# Side-chain changes in a minibinder against a NERD domain-containing protein

The binder covers a surface made largely of strands and adjoining loops on a NERD domain-containing protein from Alphaproteobacteria. This surface mixes polar, charged and hydrophobic side chains with exposed backbone.

Target sequence: MIVIDDLMASLAVRRPVFCSEADFQHELAYEIRKNDPNLNVRLEWPLTAPARGAIDVIVIGETRFALELKYLSKGFSTTLDGEPVTLKQHGAHDQRRYDVCKDVARMEAYADATGCGAGVLVLTNDPSYWQPRARADTVDAAFNLCDLRELTGSLAWHELAKPGTTKNREAALEIRGRYALAWQDYNRIDGKAGLFRYLWIPVALPARV

Starting minibinder, 76 residues: MTDEEAFKKIKKGKFFFDESEGGIDLSRDSYEELLELRKQLISIIETLPEDSEDRFVMEETFEYAESVIESKEKLR

Folding the sequences together gives this model.
């Protein structure tokens, strides 16, 4: 069984930062197999109909374990080990929060359909995801990822959310589990936005198949 | 590029070259382009309400541009 905290600790030593979500995905897959060569890993694993899309990472051992990943960066530039590093600014925080919650729902559906373990792993240097928000009445409040928040239930945009915000994200999200969100330190590199933290949300398994 | 055009592009999260994953990518801009963008951002920010979401986004972009500018200056 994969222990995500151990995996992230070992990955952080070798890769303090990534160029993209794809870089994070591929390097995480490599680290999984490096730490346990008996595991097989598949990327972009297609879902079985009627579900659509693909799962970022499937780990195959005695059982399967599905991972959905998000790598969200606050933009900045620095030098690391003589190499320049410039990170994108991933704006649209409201839509990104929705997308993380949608991945939780998708992984719950995967666990329901397969009986296999699943979870969502978010890596970011943007403290706006884990810090308490000053306003409780934002249009995306239902999707808050604040540290220590309990994520559960029916999550919907505030009624005042504009169509431009909610386009392609209109559906309410149904979270059957109950998750205490716990952000953990990943790494710190030089720069104002150099603190990276991760959020690991292992989804609840269904009671019985 | 006008301040209005810059504002719209930044709000969409698609500035300059990169449409993959969304977001703003300033890694391809020249030093001179970044200096002009910083100047534009100061002008835009001064027009926005202090606690508005739009001002927050522009201030984030300003900090990003500053970081890239500083990085390029250290290489000189």
């Amino acid at each position: 069984m994969i222990v995500i905290d151990d995996l992230m600790a070992s990955l952080a030593v070798r890769r303090p930062v990534f160029c993209s979500e794809a870089d994070f995905q591929h390097e995480l897959a490599y680290e999984i197999r490096k730490n346990d060569p008996n595991l097989n890993v598949r990327l972009e694993w297609p879902l079985t109909a009627p579900a659509r899309g693909a799962i970022d990472v499937i780990v195959i051992g005695e059982t399967r374990f599905a991972l959905e990943l998000k790598y969200l960066s606050k933009g900045f530039s620095t030098t690391l080990d003589g190499e320049p590093v410039t990170l994108k600014q991933h704006g649209a925080h409201d839509q990104r929060r929705y997308d993380v919650c949608k991945d939780v729902a998708r992984m719950e559906a995967y666990a329901d359909a397969t009986g296999c373990g699943a979870g969502v792993l978010v890596l970011t240097n943007d403290p706006s995801y884990w810090q308490p928000r000053a306003r409780a009445d934002t249009v995306d409040a239902a999707f808050n990822l604040c540290d220590l928040r309990e994520l559960t239930g029916s999550l919907a945009w505030h009624e005042l959310a504009k169509p431009g915000t909610t386009k392609n994200r209109e559906a309410a999200l149904e979270i059957r589990g109950r998750y205490a969100l716990a952000w953990q330190d990943y790494n710190r590199i030089d720069g104002k936005a150099g603190l990276f933290r991760y959020l690991w949300i292992p989804v609840a398994l269904p009671a019985r198949v | 590029m006008t301040d209005e055009e810059a504002f719209k592009k930044i709000k969409k999260g698609k500035f300059f070259f990169d449409e993959s994953e969304g977001g703003i990518d300033l890694s391809r801009d020249s030093y001179e382009e970044l200096l002009e963008l910083r100047k534009q951002l100061i002008s835009i920010i001064e027009t926005l309400p202090e606690d508005s979401e739009d001002r927050f986004v522009m201030e984030e972009t300003f900090e990003y541009a500053e970081s890239v500018i500083e990085s390029k200056e250290k290489l000189r």

All structures and outcomes here are computed, and none has been measured. Each variant is built on and compared with the working design, the best design up to that point.

## 1. Aspartate in place of Glu21

Putting aspartate in place of the binder's Glu21 is predicted to make binding little different. The shorter loop side chain gives up a hydrogen bond to the backbone of the target's own Glu21 and forms a salt bridge with target Lys88, while its backbone still bonds to target Arg96. The exchange appears roughly even, and the starting sequence remains the working design.

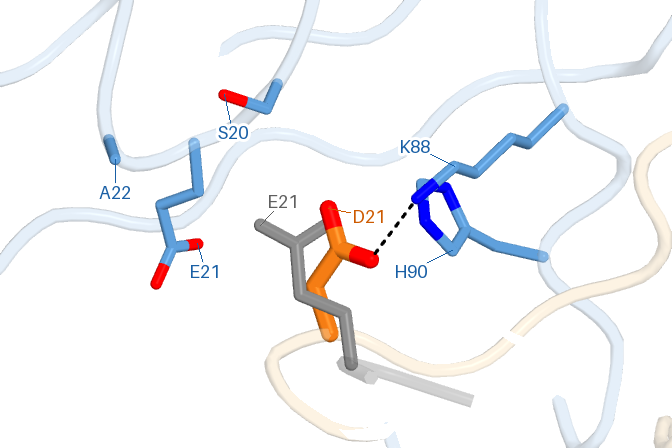
Aspartate in place of Glu21, with the old side chain gray, the new one orange, and target Ser20, Glu21, Ala22, Lys88 and His90 blue. The close-ups each come from a single predicted structure, whose polar contacts are dashed; the text follows the consensus of the predictions, so the two can differ.

## 2. Serine in place of Gly22

For predicted binding, serine in place of Gly22 is highly detrimental. The loop glycine only grazes target His90 and Arg96, yet the variant has no reliable bound arrangement. The loop may need a backbone shape that glycine adopts easily, or it may lack room for a side chain. Gly22 stays.

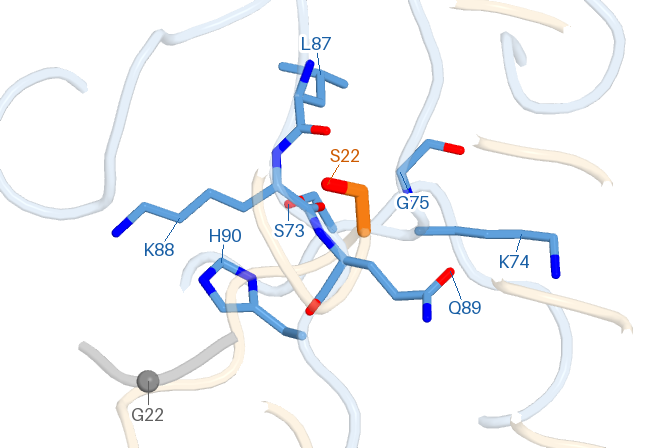
Serine in place of Gly22, overlaid on the working design's pose, with target residues including Lys88, Gln89 and His90.

## 3. Tyrosine in place of Val68

If tyrosine is engineered in place of Val68, the target is expected to find the binder a far looser partner. Valine in helix 3 rests against Ser77 on a target strand, whereas the variant cannot be placed with confidence. The large ring probably does not fit between helix and strand, and valine is retained.

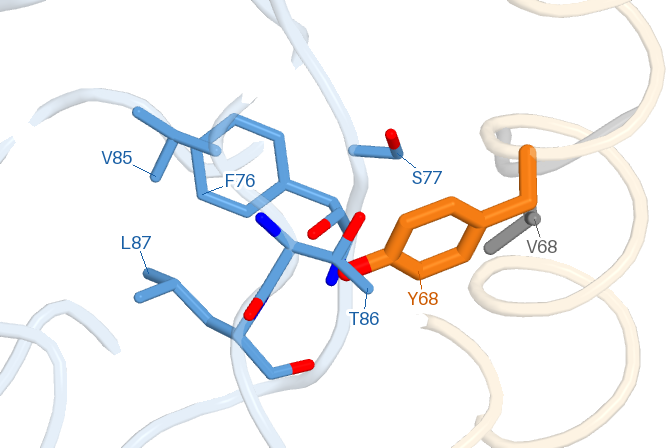
Tyrosine in place of Val68, overlaid on the working design's pose, with target Phe76, Ser77, Val85, Thr86 and Leu87.

## 4. Tyrosine in place of Asp25

Introducing tyrosine in place of Asp25 sharply decreases predicted affinity. The loop aspartate lies against target Lys88, and no dependable complex emerges with tyrosine. A small acidic group plausibly suits the lysine's surroundings better than a bulky neutral ring. The change is dropped.

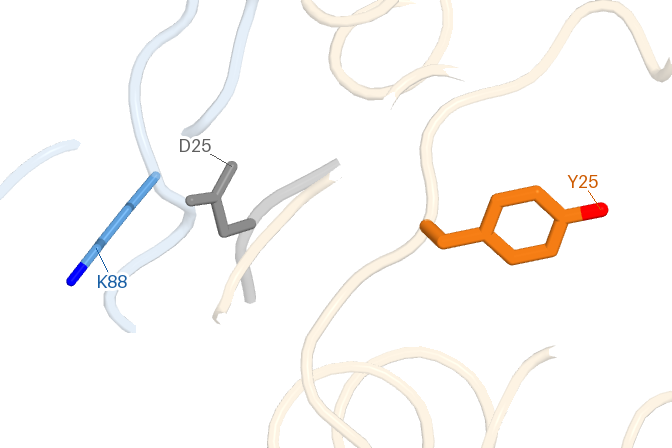
Tyrosine in place of Asp25, overlaid on the working design's pose, with target Lys88.

## 5. Tryptophan in place of Lys14

Adding tryptophan in place of Lys14 is predicted to make binding tighter. The lysine in helix 1 has no persistent target contact. Tryptophan lies against target Gln89, Gly91 and His93, and its backbone hydrogen-bonds to that of target Ala92. A broad, flat ring is well suited to covering the backbone exposed at a glycine.

The binder also shifts. Its Phe17 now meets target Arg96 and Arg169, and its Gly22 backbone bonds to target Lys88. Binder Asp18 loses its packing and salt bridge with that lysine, while binder Glu60 no longer sits near the like charge of target Asp126. The gain may reflect this rearrangement as well as the ring itself. This variant becomes the working design.

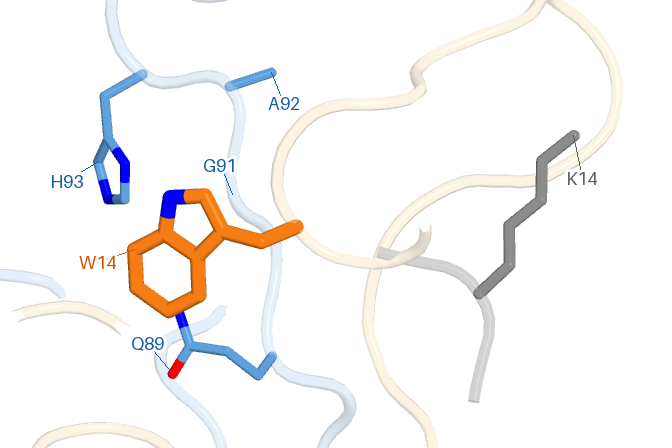
Tryptophan in place of Lys14, with the previous binder overlaid on the new pose beside target Gln89, Gly91, Ala92 and His93.

## 6. Tyrosine in place of Trp14, phenylalanine in place of Ser71

For modelled binding, tyrosine in place of Trp14 together with phenylalanine in place of Ser71 is detrimental. Of the tryptophan's target partners, tyrosine keeps only Gly91. Phenylalanine in helix 3 touches target Ser77, Thr78 and Pro84 but forfeits the serine's hydrogen bond to Ser77. The bond from binder Gly22 to target Lys88 also disappears, as does the contact of binder Tyr64 with target Leu87. Either change could be responsible, and neither is kept.

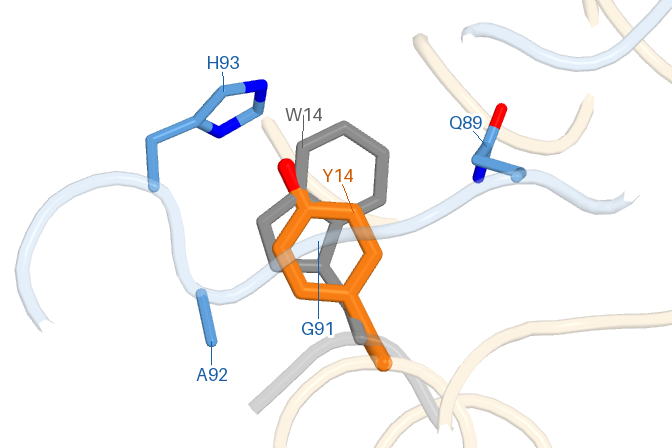
Tyrosine in place of Trp14, with target Gln89, Gly91, Ala92 and His93.

## 7. Serine in place of Phe17, threonine in place of Ser71

With serine in place of Phe17 and threonine in place of Ser71, the target is predicted to find the binder a tighter partner. The loop phenylalanine lies among target Gln95, Arg96, Asp99 and Arg169, all polar or charged. Serine instead hydrogen-bonds to Gln95 through both backbone and side chain.

Threonine preserves the hydrogen bond to target Ser77, adds bonds to the backbone of target Ser77 and Thr78, and touches target Pro84, as befits a residue with both a hydroxyl and a methyl group. Binder Ser67 and Leu75 also settle against target Ser77 and Thr79, respectively. The effects of the two changes cannot be separated, and both enter the working design.

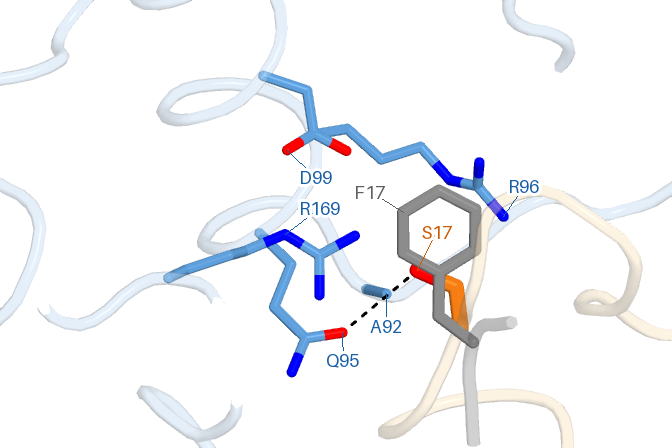
Serine in place of Phe17, with target Ala92, Gln95, Arg96, Asp99 and Arg169.

## 8. Alanine in place of Ser67

Introducing alanine in place of Ser67 leaves predicted affinity about the same. This helix 3 position still touches target Ser77 but loses its hydrogen bond to that residue's backbone and its contact with target Phe76. Binder Tyr64 also parts from Phe76, and binder Thr71 from the Ser77 backbone. The contacts do not explain why these losses cost so little. Ser67 stays.

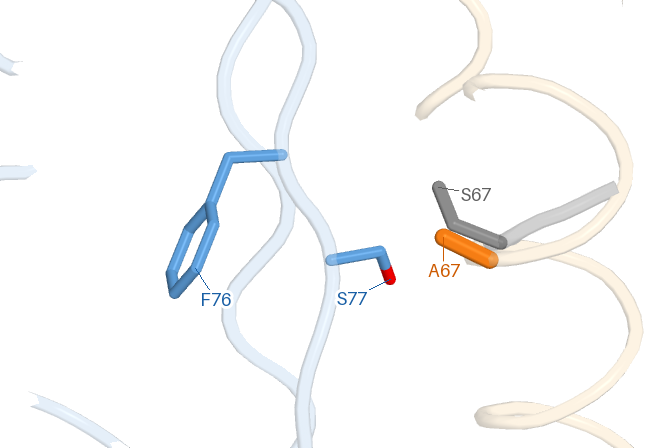
Alanine in place of Ser67, with target Phe76 and Ser77.

## 9. Asparagine in place of Tyr64, glutamine in place of Thr71

Putting asparagine in place of Tyr64 and glutamine in place of Thr71 is expected to make binding much weaker. From helix 3, the tyrosine spans target Gly75, Phe76, Leu87, Lys88 and Gln89 and bonds to the Leu87 backbone, while the threonine engages target Ser77, Thr78 and Pro84. The variant has no well-defined position on the target. Loss of the ring is a plausible cause, although the longer glutamine may contribute. Both changes are set aside.

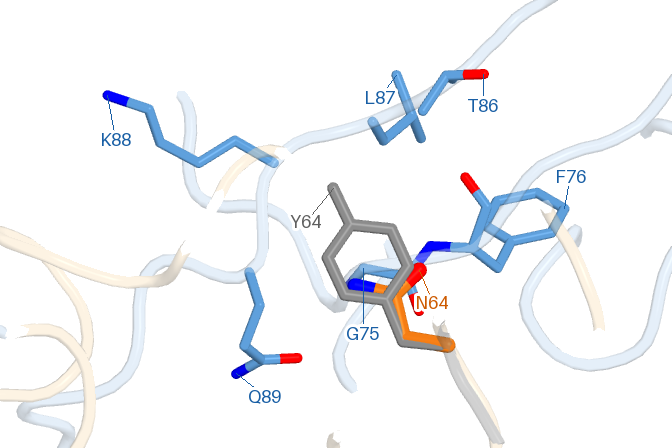
Asparagine in place of Tyr64, overlaid on the working design's pose, with target Gly75, Phe76 and Thr86 through Gln89.

## 10. Glutamate in place of Ser20

For predicted binding, glutamate in place of the binder's Ser20 is essentially neutral. Neither residue makes lasting contact with the target from this loop position, which probably explains why the added charge matters little. The working design is unchanged.

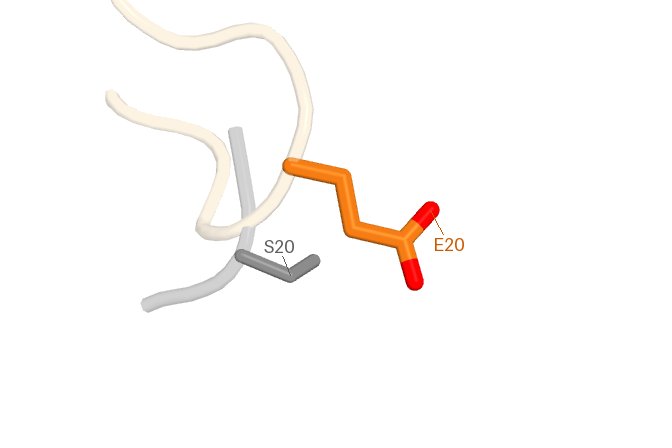
Glutamate in place of Ser20, with no target residue near enough to be drawn.

## 11. Phenylalanine in place of Tyr64

If phenylalanine stands in place of Tyr64, the target is expected to hold the binder about as tightly as before. Removing the hydroxyl eliminates the hydrogen bond to the target's Leu87 backbone. The ring still covers target Gly75, Phe76, Lys88 and Gln89, and touches Thr86 instead of Leu87. Binder Gly22 loses its backbone bond to target Lys88. The ring thus seems to matter more than the hydroxyl. Tyrosine is retained.

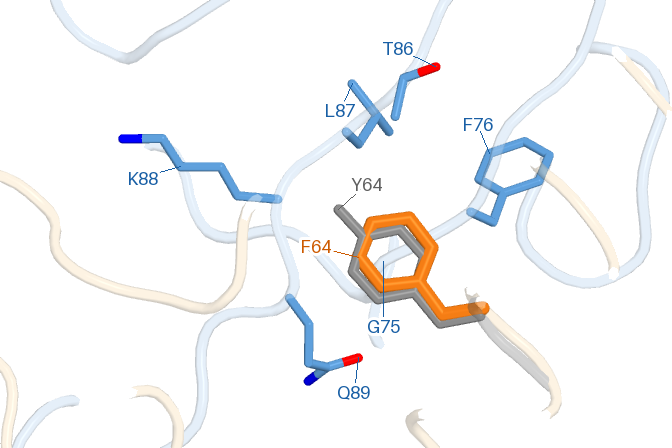
Phenylalanine in place of Tyr64, with target Gly75, Phe76 and Thr86 through Gln89.

## 12. Lysine in place of Glu60

Introducing lysine in place of Glu60 greatly decreases computed affinity. The glutamate in helix 3 forms a salt bridge with target Lys74, and after the charge reversal the binder's placement becomes uncertain. Attraction has probably turned into repulsion, and Glu60 stays.

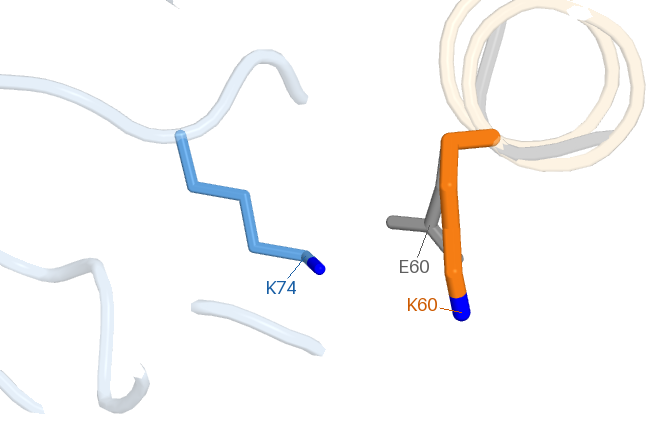
Lysine in place of Glu60, overlaid on the working design's pose, with target Lys74.

## 13. Glutamate in place of Asp25, aspartate in place of Glu63

Combining glutamate in place of Asp25 with aspartate in place of Glu63 is predicted to make binding far weaker. In the working design, Asp25 rests on target Lys88, and Glu63 in helix 3 forms a salt bridge with target Lys192. The variant yields no trustworthy complex. Because both charges are preserved, side-chain length or local backbone preference likely matters at one or both sites. Neither change is carried forward.

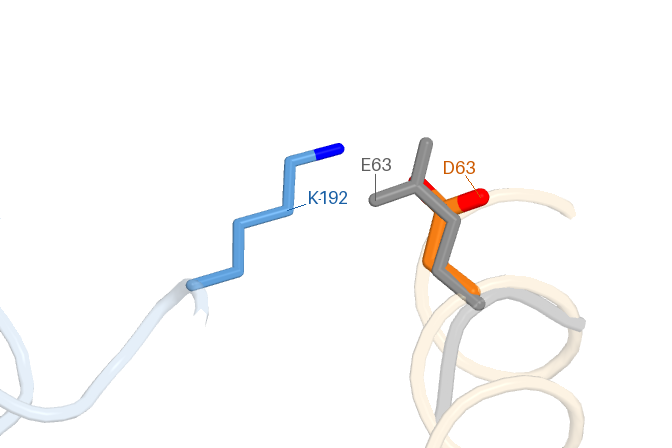
Aspartate in place of Glu63, overlaid on the working design's pose, with target Lys192.

## 14. Serine in place of Phe16

For predicted binding, serine in place of Phe16 is beneficial. The loop phenylalanine leans on target Gly164, whereas serine only brushes target Ala92 and Arg96. These contacts do not account for the gain, though a small polar residue may let the loop settle more easily. The change joins the working design.

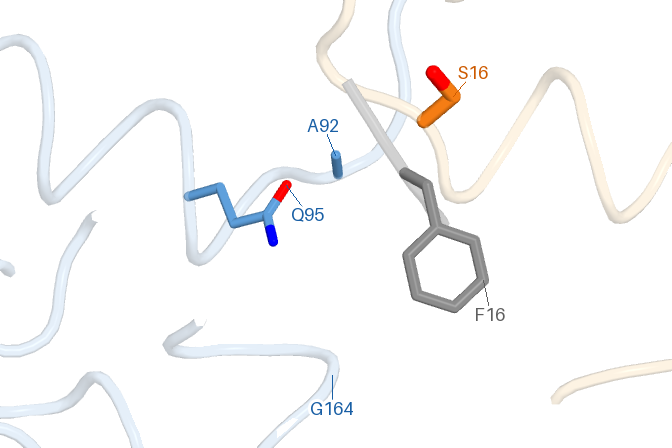
Serine in place of Phe16, with target Ala92, Gln95 and Gly164.

## 15. Glutamine in place of Ile24, asparagine in place of Tyr64

With glutamine in place of Ile24 and asparagine in place of Tyr64, the target is expected to find the binder a much looser partner. The loop isoleucine lies against target Gln89 and pairs with it backbone to backbone, while the tyrosine covers target Gly75, Phe76, Thr86, Leu87 and Gln89. The variant cannot be reliably positioned. Both variants with asparagine at position 64 fare very poorly, suggesting a need for the ring, but neither isolates that change. The working design stands.

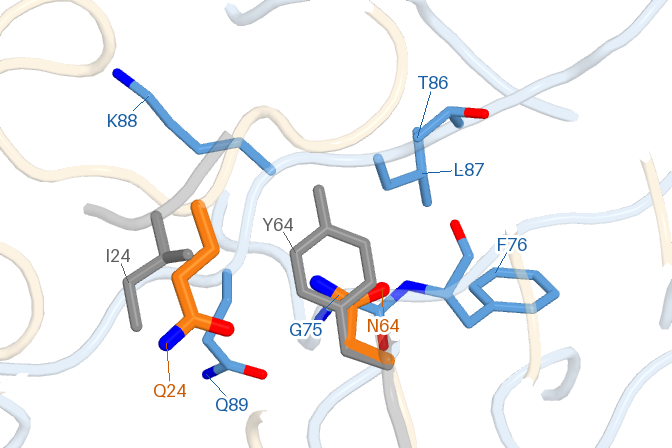
Asparagine in place of Tyr64 and glutamine in place of Ile24, overlaid on the working design's pose, with target Gly75, Phe76 and Thr86 through Gln89.

## The final design and what the target favors

The best design overall is variant 14, whose predicted binding is far better than that of the start and whose interface is modelled with confidence. It carries tryptophan in place of Lys14, serine in place of both Phe16 and Phe17, and threonine in place of Ser71.

Final sequence: MTDEEAFKKIKKGWFSSDESEGGIDLSRDSYEELLELRKQLISIIETLPEDSEDRFVMEETFEYAESVIETKEKLR

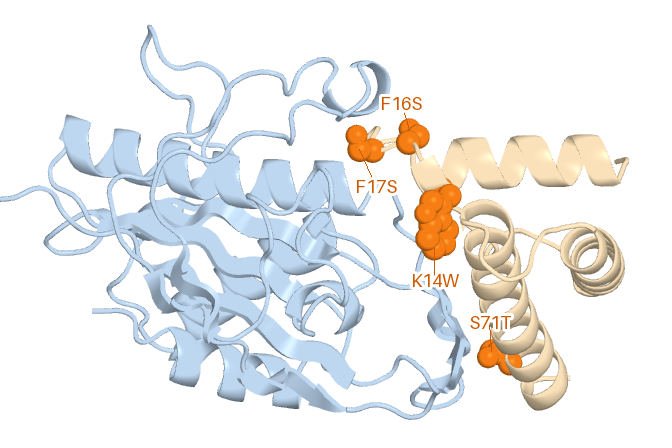
The final complex, with the target pale blue, the binder pale orange and the side chains that differ from the start as orange spheres.

Along binder helix 3, the predictions favor an aromatic ring at position 64, with or without a hydroxyl, over the target patch around Phe76 and Gln89. Compact residues suit the strand bearing target Ser77: serine or alanine at 67, valine at 68 and threonine at 71. Glutamates at 60 and 63 pair with target Lys74 and Lys192.

In binder helix 1 and the following loop, the predictions favor tryptophan at 14 against target Gln89 and Gly91, and small polar residues at 16 and 17, although the support for Ser17 and Thr71 is joint. Binder Gly22 and Ile24 supply backbone hydrogen bonds to target Lys88 and Gln89, and binder Asp25 sits against that same lysine. Binder position 20 tolerates glutamate, and 21 accepts either acid.

The predictions argue against even a small side chain such as serine at binder position 22, bulky rings at 25 or 68, and a positive charge at 60. On the evidence of paired changes only, they also discourage removing the ring at 64 and altering the lengths of the acids at 25 and 63.